Designing a nanobody against SecA

The target was a sequence from Bacillaceae assigned to the preprotein translocase subunit SecA, and possibly just one domain of that protein.

Target sequence: MYLVHFFENKIELLNQLLGSVPAVGEMITVKGRKGKVTDVNQIDDKHVHVQITVEKVVVKNKLTAADLAKKKKR

Starting nanobody (VHH): EVQLVESGGGLVQPGGSLRLSCTASGMDISNYVVGWYRQAPGNQRELAATISNQGLTLYADSVKGRFTISRDKNTVYLQMNSLKPEDTAVYYCHLLRIRGPYDYDHYWGQGTQVTVSS

Predicted structure:
Amino acid sequence: MYLVHFFENKIELLNQLLGSVPAVGEMITVKGRKGKVTDVNQIDDKHVHVQITVEKVVVKNKLTAADLAKKKKR
Amino acid sequence: EVQLVESGGGLVQPGGSLRLSCTASGMDISNYVVGWYRQAPGNQRELAATISNQGLTLYADSVKGRFTISRDKNTVYLQMNSLKPEDTAVYYCHLLRIRGPYDYDHYWGQGTQVTVSS
């Protein structure tokens, strides 16, 4: 069991208890958003610092008149 | 300058209880990960309990269900119940200051002796 601190750049996003150390390249969910593990630094046998890159959420679910017009163009 | 004041150690019979305290002066530890490590003679120092700056707790398997870590402002507590002879060790207050994934510092107390013996 590890106390894992997740960072984006120099900012800690959250910490969690995990049964294993995350691997570089692993996809995780942070505060409802997906992120990819980019680096892992185990600072002692119970504390781990993990860098992630969080995917930005783009609001694409809003339909505009242009979007509806594109779907009907045929 | 940071000063850590530990208290609550001592001699206790098996099955007894002790409460350790560690107070940090000269600094605000609200954003620190804090905890207690212990070292018995001939052994490596090991984590007993830690509590994150977000209130998550982690215990060594050997103390789960018997020890409870808590924090209040600049004080860290370890309630130790159902003590066993194998809990005999020097207990060290531990603070971890984290500024980034590669920028962190450890702070250690002087240690307080806990002896569990009939």

The site lay mostly on beta strands. On one side, target residues Met1, Leu3 and Leu14 to Leu17 met the binder's CDR2 loop. On the other, target residues including Phe7, Asp39, Asn41, Ile43, His49 and Gln51 met CDR3, while the framework reached the target's Asp44 and Lys46. Numbering is sequential along each chain and follows no antibody scheme.

All structures and effects on binding described here were computed, and none was measured. Each candidate was made by mutating the best binder so far, called the template.

1. The first candidate had lysine in place of Arg97, a CDR3 residue with no stable contact to the target. Predicted affinity was about unchanged, and the starting design remained the template. The lysine found no steady partner either, although a few contacts shifted elsewhere. Exchanging one positive side chain for another probably mattered little at a position so uninvolved in the interface.

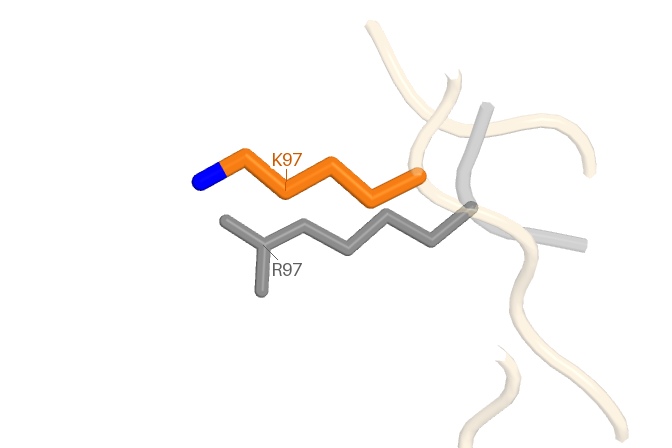
Lysine in place of Arg97, with the old side chain gray and the new one orange; target residues, blue in the close-ups, are too distant to appear here. Only one of the repeated predictions is pictured each time, with dashes for its possible hydrogen bonds; the discussion ignores those that don't recur across predictions.

2. Isoleucine in place of Ser52 came with glutamine in place of Leu56, both in CDR2. The serine had rested against the target's Leu3 and hydrogen-bonded to Asn15, and the leucine had lain against Asn15 and Gln16. The pair ranked worse and was dropped. No reliable model of the complex emerged, but isoleucine lacks serine's hydroxyl and may have been too bulky for its place.

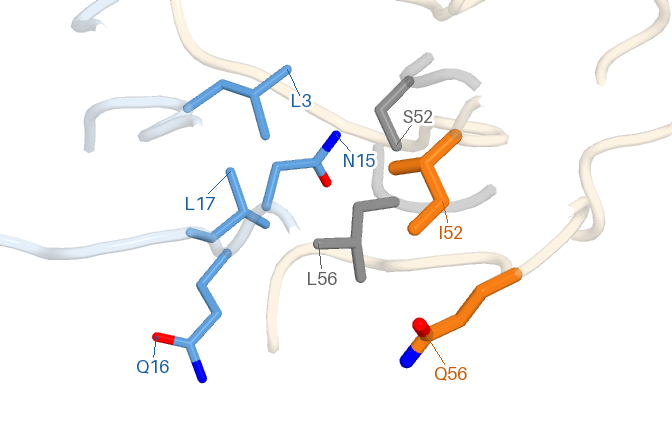
Isoleucine in place of Ser52 and glutamine in place of Leu56, with target residues Leu3, Asn15, Gln16 and Leu17.

3. This candidate combined methionine in place of Ser52, the partner of the target's Leu3 and Asn15, with phenylalanine in place of His106, a CDR3 residue that only grazed the target's Asp44. Predicted affinity fell, so the template stood. The binder's placement was uncertain. Losing the small, polar serine was again a plausible cause, though the phenylalanine could have contributed.

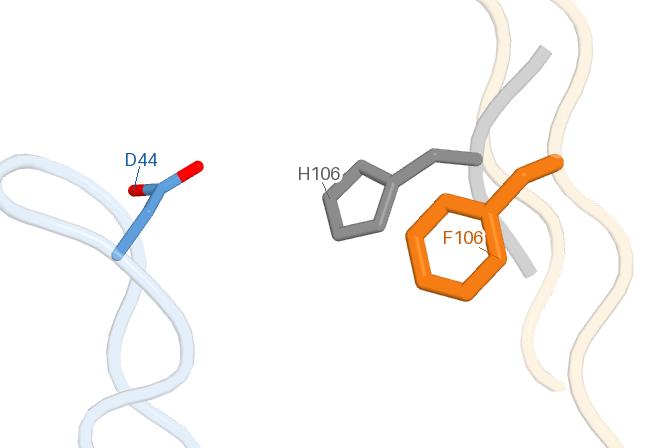
Phenylalanine in place of His106, laid onto the template's pose beside the target's Asp44.

4. Tryptophan in place of Leu58 was paired with histidine in place of Tyr104. In CDR2 the leucine had touched the target's Met1, Leu17 and Lys46, and in CDR3 the tyrosine had covered Ile43 and His49. The candidate underperformed in silico and was set aside. Its contacts could not be assigned with confidence. The large indole may have crowded one patch, or the smaller histidine may have left the other poorly covered.

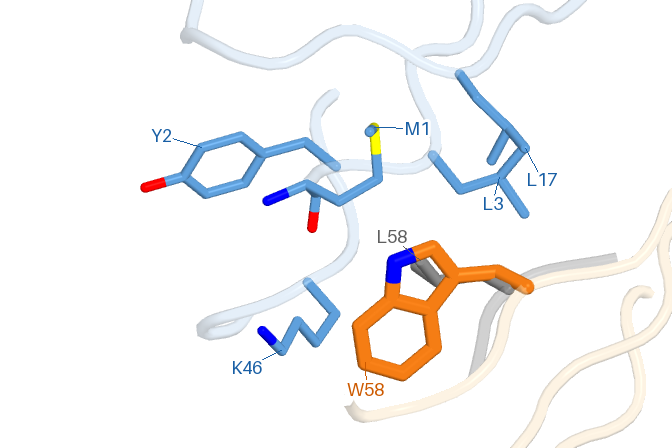
Tryptophan in place of Leu58, laid onto the template's pose near target residues Met1, Leu3, Leu17 and Lys46.

5. CDR3 received asparagine in place of Ile98 and methionine in place of Tyr104. The isoleucine had sat against the rings of the target's His5, Phe7 and His49, and the tyrosine against Ile43 and His49. This candidate came out behind in the prediction, and neither mutation was kept. There was no dependable structure to inspect, but giving up both a hydrophobic side chain and an aromatic ring probably impaired packing around the target's His49.

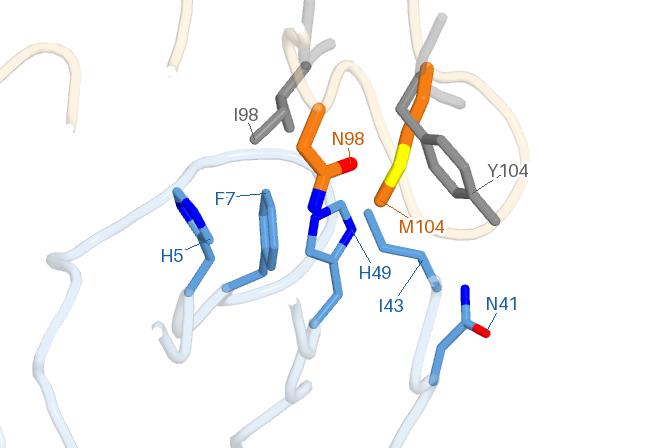
Asparagine in place of Ile98 and methionine in place of Tyr104, laid onto the template's pose with target residues His5, Phe7, Ile43 and His49.

6. Isoleucine in place of Thr57 accompanied tyrosine in place of Pro101. The threonine, in CDR2, had only brushed the target's Leu17. The proline, in CDR3, had touched the target's Phe7 and Gln51, with its backbone hydrogen-bonded to Asn41 and His49. Predicted affinity rose sharply, and the candidate became the template. Ile57 still made only glancing contact. Tyr101, however, lay against the target's Phe7, Asp39, Asn41, His49, Val50 and Gln51. It hydrogen-bonded to the Asp39 side chain and the backbone of Asp39, Val40 and Asn41, and its own backbone still bonded to His49. Elsewhere, the binder's Tyr37 and Tyr104 gained hydrogen bonds to the target's His47 and Asn41, respectively. A broad ring with a polar tip seemed well suited to these strands, although this candidate alone could not separate the two mutations.

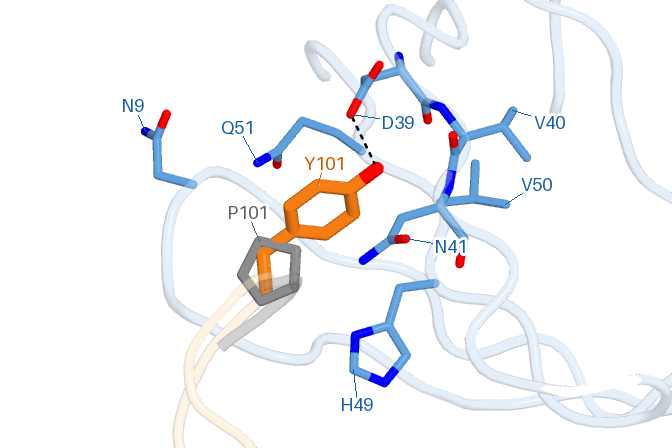
Tyrosine in place of Pro101, with target residues Asp39, Val40, Asn41, His49, Val50 and Gln51.

7. The next mutation was valine in place of Leu56, which in the new template touched the target's Leu3, Gln16 and Leu17. The candidate ranked better and took over as the template. Valine met the same residues, so the contacts did not explain the gain. Its shorter, beta-branched side chain may simply have fitted with less strain.

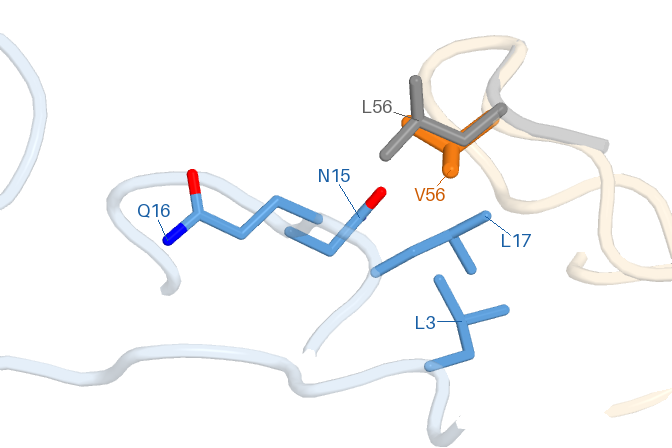
Valine in place of Leu56, with target residues Leu3, Asn15, Gln16 and Leu17.

8. Histidine in place of Tyr104 was now tried alone. The tyrosine had hydrogen-bonded to the target's Asn41 and pressed against Ile43 and His49. Predicted affinity decreased greatly, and tyrosine was retained. Histidine made no bond to Asn41 and scarcely reached the other two residues. The binder's Leu58 also lost contact with the target's Met1, and the backbone of Tyr101 lost its bond to the target's His49. The position appeared to need the reach of the larger ring.

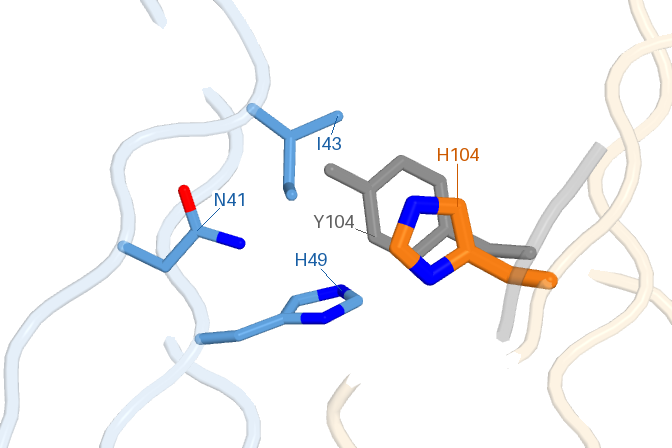
Histidine in place of Tyr104, with target residues Asn41, Ile43 and His49.

9. Methionine in place of Leu58 was combined with tyrosine in place of His106. At this stage the leucine touched the target's Met1 and Leu17, while the histidine just skimmed Ile43. The candidate came out ahead in the prediction, and both mutations entered the template. Met58 kept leucine's partners and added the target's Lys46, and Tyr106 hydrogen-bonded to the target's Asp44 and the backbone of Ile43. The binder's Leu96 also gained contact with Ile43, while its Tyr37 lost a bond to Asp44. Methionine's flexible length, tyrosine's hydroxyl or both could have produced the gain.

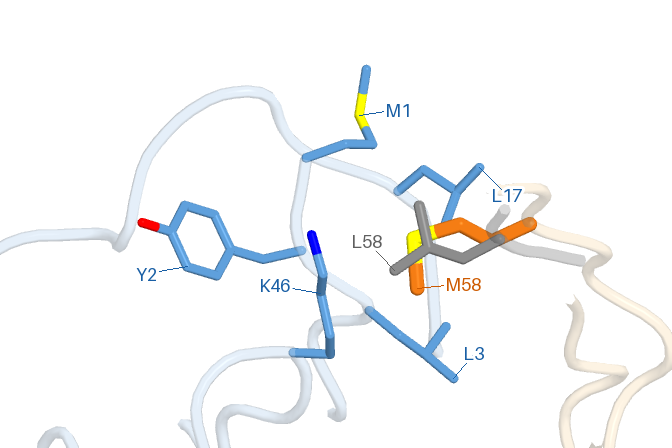
Methionine in place of Leu58, with target residues Met1, Leu3, Leu17 and Lys46.

10. This candidate carried alanine in place of Tyr101, which had contacted the target's Phe7 and the strand segments from Asp39 to Asn41 and His49 to Gln51. It ranked far worse and was discarded. The complex could not be modelled convincingly. A methyl group presumably replaced neither the ring's packing nor the hydroxyl's hydrogen bonds.

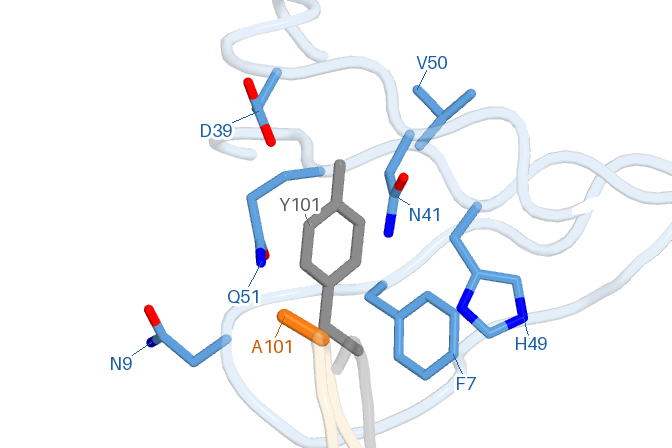
Alanine in place of Tyr101, laid onto the template's pose with target residues Phe7, Asp39, Asn41 and His49.

11. Lysine in place of Gln54 came with proline in place of Tyr101. The glutamine, in CDR2, had touched the target's Leu14 and Asn15 and hydrogen-bonded to the Asn15 backbone, while the tyrosine had bridged the strands bearing Asn41 and His49. Predicted affinity fell steeply, leaving the template unchanged. No trustworthy pose was found. Loss of the tyrosine probably contributed, but the lysine's share was unclear.

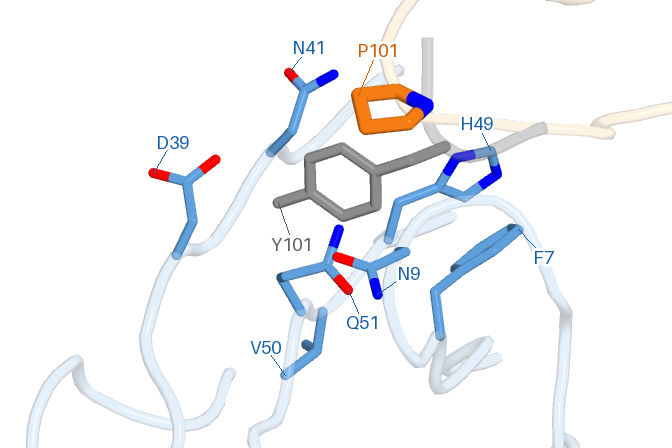
Proline in place of Tyr101, laid onto the template's pose with target residues Phe7, Asp39, Asn41 and His49.

12. Threonine in place of Ile57 and proline in place of Tyr101 restored two starting residues. The isoleucine had hardly touched the target's Leu17, whereas the tyrosine had made extensive contacts around Asp39 and His49. The candidate underperformed by a wide margin in silico and was not kept. Its binding geometry was unresolved. The mutations acquired at binder positions 56, 58 and 106 apparently could not make up for losing this pair.

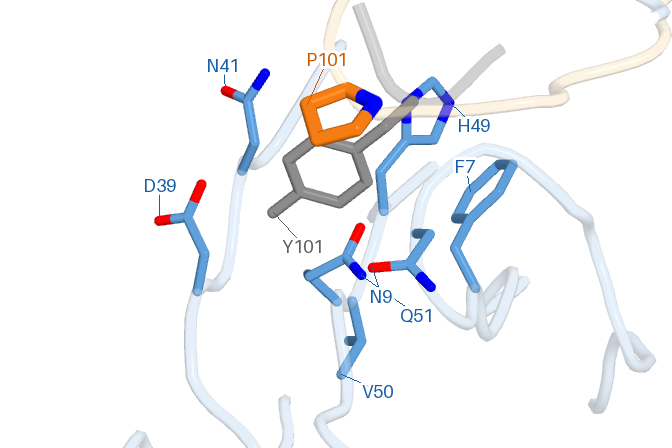
Proline in place of Tyr101, with target residues Phe7, Asp39, Asn41, His49 and Gln51.

13. Tyrosine in place of Gln54 was joined by proline in place of Tyr101. The glutamine had engaged the target's Leu14 and Asn15, and Tyr101 the patch around Asp39 and His49. This combination came out far behind in the prediction, so the template stayed. Tyr54 lay along the target from Glu12 to Asn15 and hydrogen-bonded to the backbone of Glu12 and Leu13 instead of Asn15. Pro101 touched the target's Phe7, Lys10 and Gln51, but bonded only through its backbone, to Asn41 and His49. The wider CDR2 contact seemingly failed to offset the loss in CDR3, and may itself have been unfavorable.

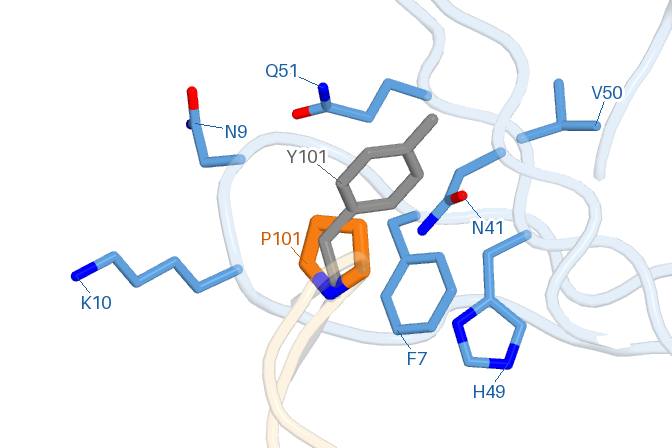
Proline in place of Tyr101, with target residues Phe7, Lys10, Asn41, His49 and Gln51.

14. Another candidate had asparagine in place of Ser52 and proline in place of Tyr101. The serine had contacted the target's Leu3 and Asn15, and the tyrosine had bonded along Asp39 to Asn41. A large decrease in predicted affinity followed, and both mutations were dropped. The binder could not be placed reliably. Although polar, asparagine may have been too large for position 52, adding to the likely cost of removing the tyrosine.

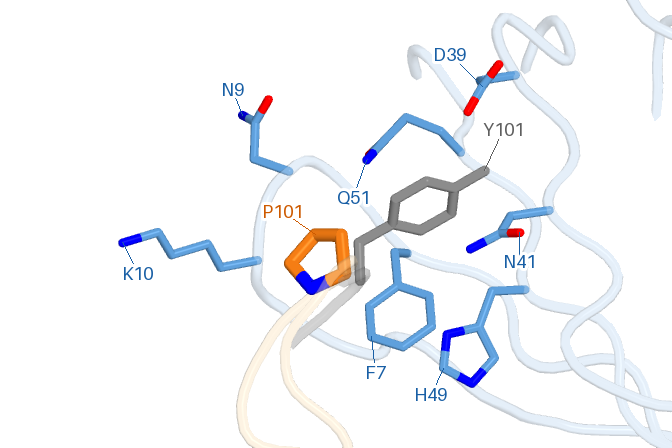
Proline in place of Tyr101, laid onto the template's pose with target residues Phe7, Lys10, Asp39, Asn41 and His49.

15. Proline in place of Tyr101 was then tested by itself, at the position that contacted the target's Phe7, Asp39 to Asn41 and His49 to Gln51. The candidate ranked worse, and the template kept its tyrosine. Proline touched the target's Phe7 and Gln51 and made backbone hydrogen bonds to Asn41 and His49, but did not engage Asp39, Val40 or Val50. This isolated a benefit of tyrosine, probably from its packing and hydroxyl. The setback was smaller than in candidates 11 to 14, suggesting that their accompanying mutations carried costs too, at least alongside proline.

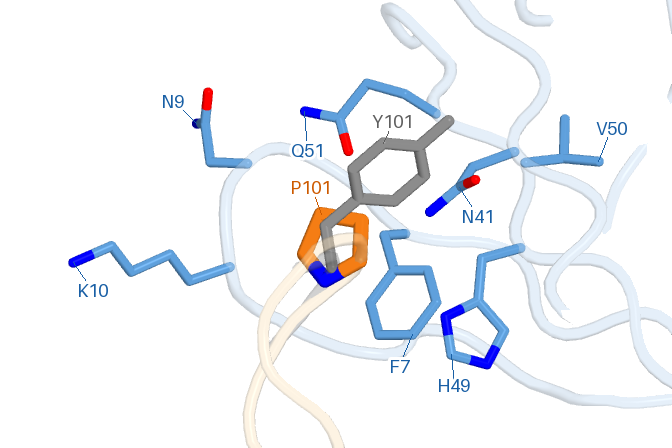
Proline in place of Tyr101, with target residues Phe7, Asn41, His49, Val50 and Gln51.

16. Asparagine in place of Gly100 was paired with proline in place of Tyr101. The glycine had lightly brushed the target's Phe7, Lys10 and His49, next to the tyrosine's contacts with Asp39, Asn41 and His49. Predicted affinity fell a long way, and the candidate was rejected. No clear pose resulted. Glycine permits backbone angles that most residues disfavor, so replacing it just before a rigid proline may have distorted the loop.

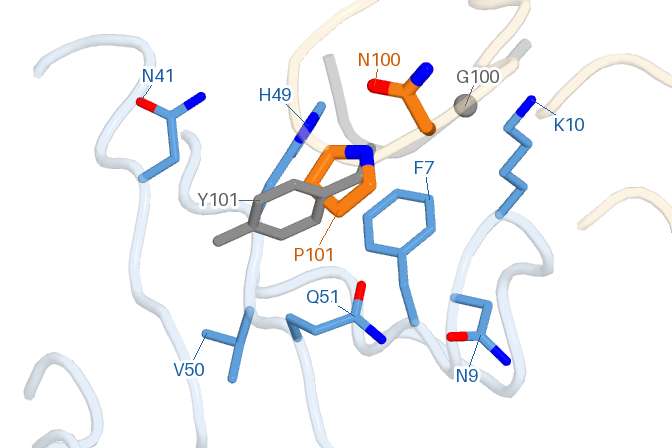
Asparagine in place of Gly100 and proline in place of Tyr101, with target residues Phe7, Lys10, Asn41 and His49.

The best design overall was candidate 9, which carried Val56, Ile57, Met58, Tyr101 and Tyr106. It ranked far better than the starting nanobody, and its interface was predicted with confidence.

Final sequence: EVQLVESGGGLVQPGGSLRLSCTASGMDISNYVVGWYRQAPGNQRELAATISNQGVIMYADSVKGRFTISRDKNTVYLQMNSLKPEDTAVYYCHLLRIRGYYDYDYYWGQGTQVTVSS

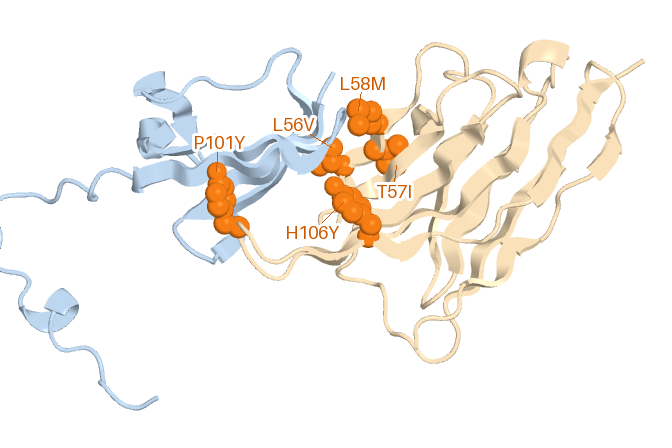
The whole final complex, with the target pale blue, the binder pale orange and the side chains that differ from the start as orange spheres.

In CDR3, the predictions favored tyrosines able to pack against the target's strands or hydrogen-bond to them. The clearest cases were Tyr101, spanning the target's Asp39 to Asn41 and His49 to Gln51, and Tyr104, covering Ile43 and His49. Hydrophobic Ile98 against the target's His5, Phe7 and His49, Tyr106 at its Ile43 and Asp44, and a flexible Gly100 also appeared useful, though each was changed only alongside another mutation.

In CDR2, the predictions favored valine at 56 against the target's Leu3, Gln16 and Leu17. Paired mutations gave more tentative support to a small, polar Ser52 and a hydrogen-bonding Gln54 at the target's Asn15, a flexible, hydrophobic Met58 at its Met1, Leu17 and Lys46, and Ile57, whose contacts offered no explanation. The predictions argued against alanine or proline at binder position 101 and histidine at 104 and, less directly, against larger residues at 52, tryptophan at 58 and polar amides at 56 or 98.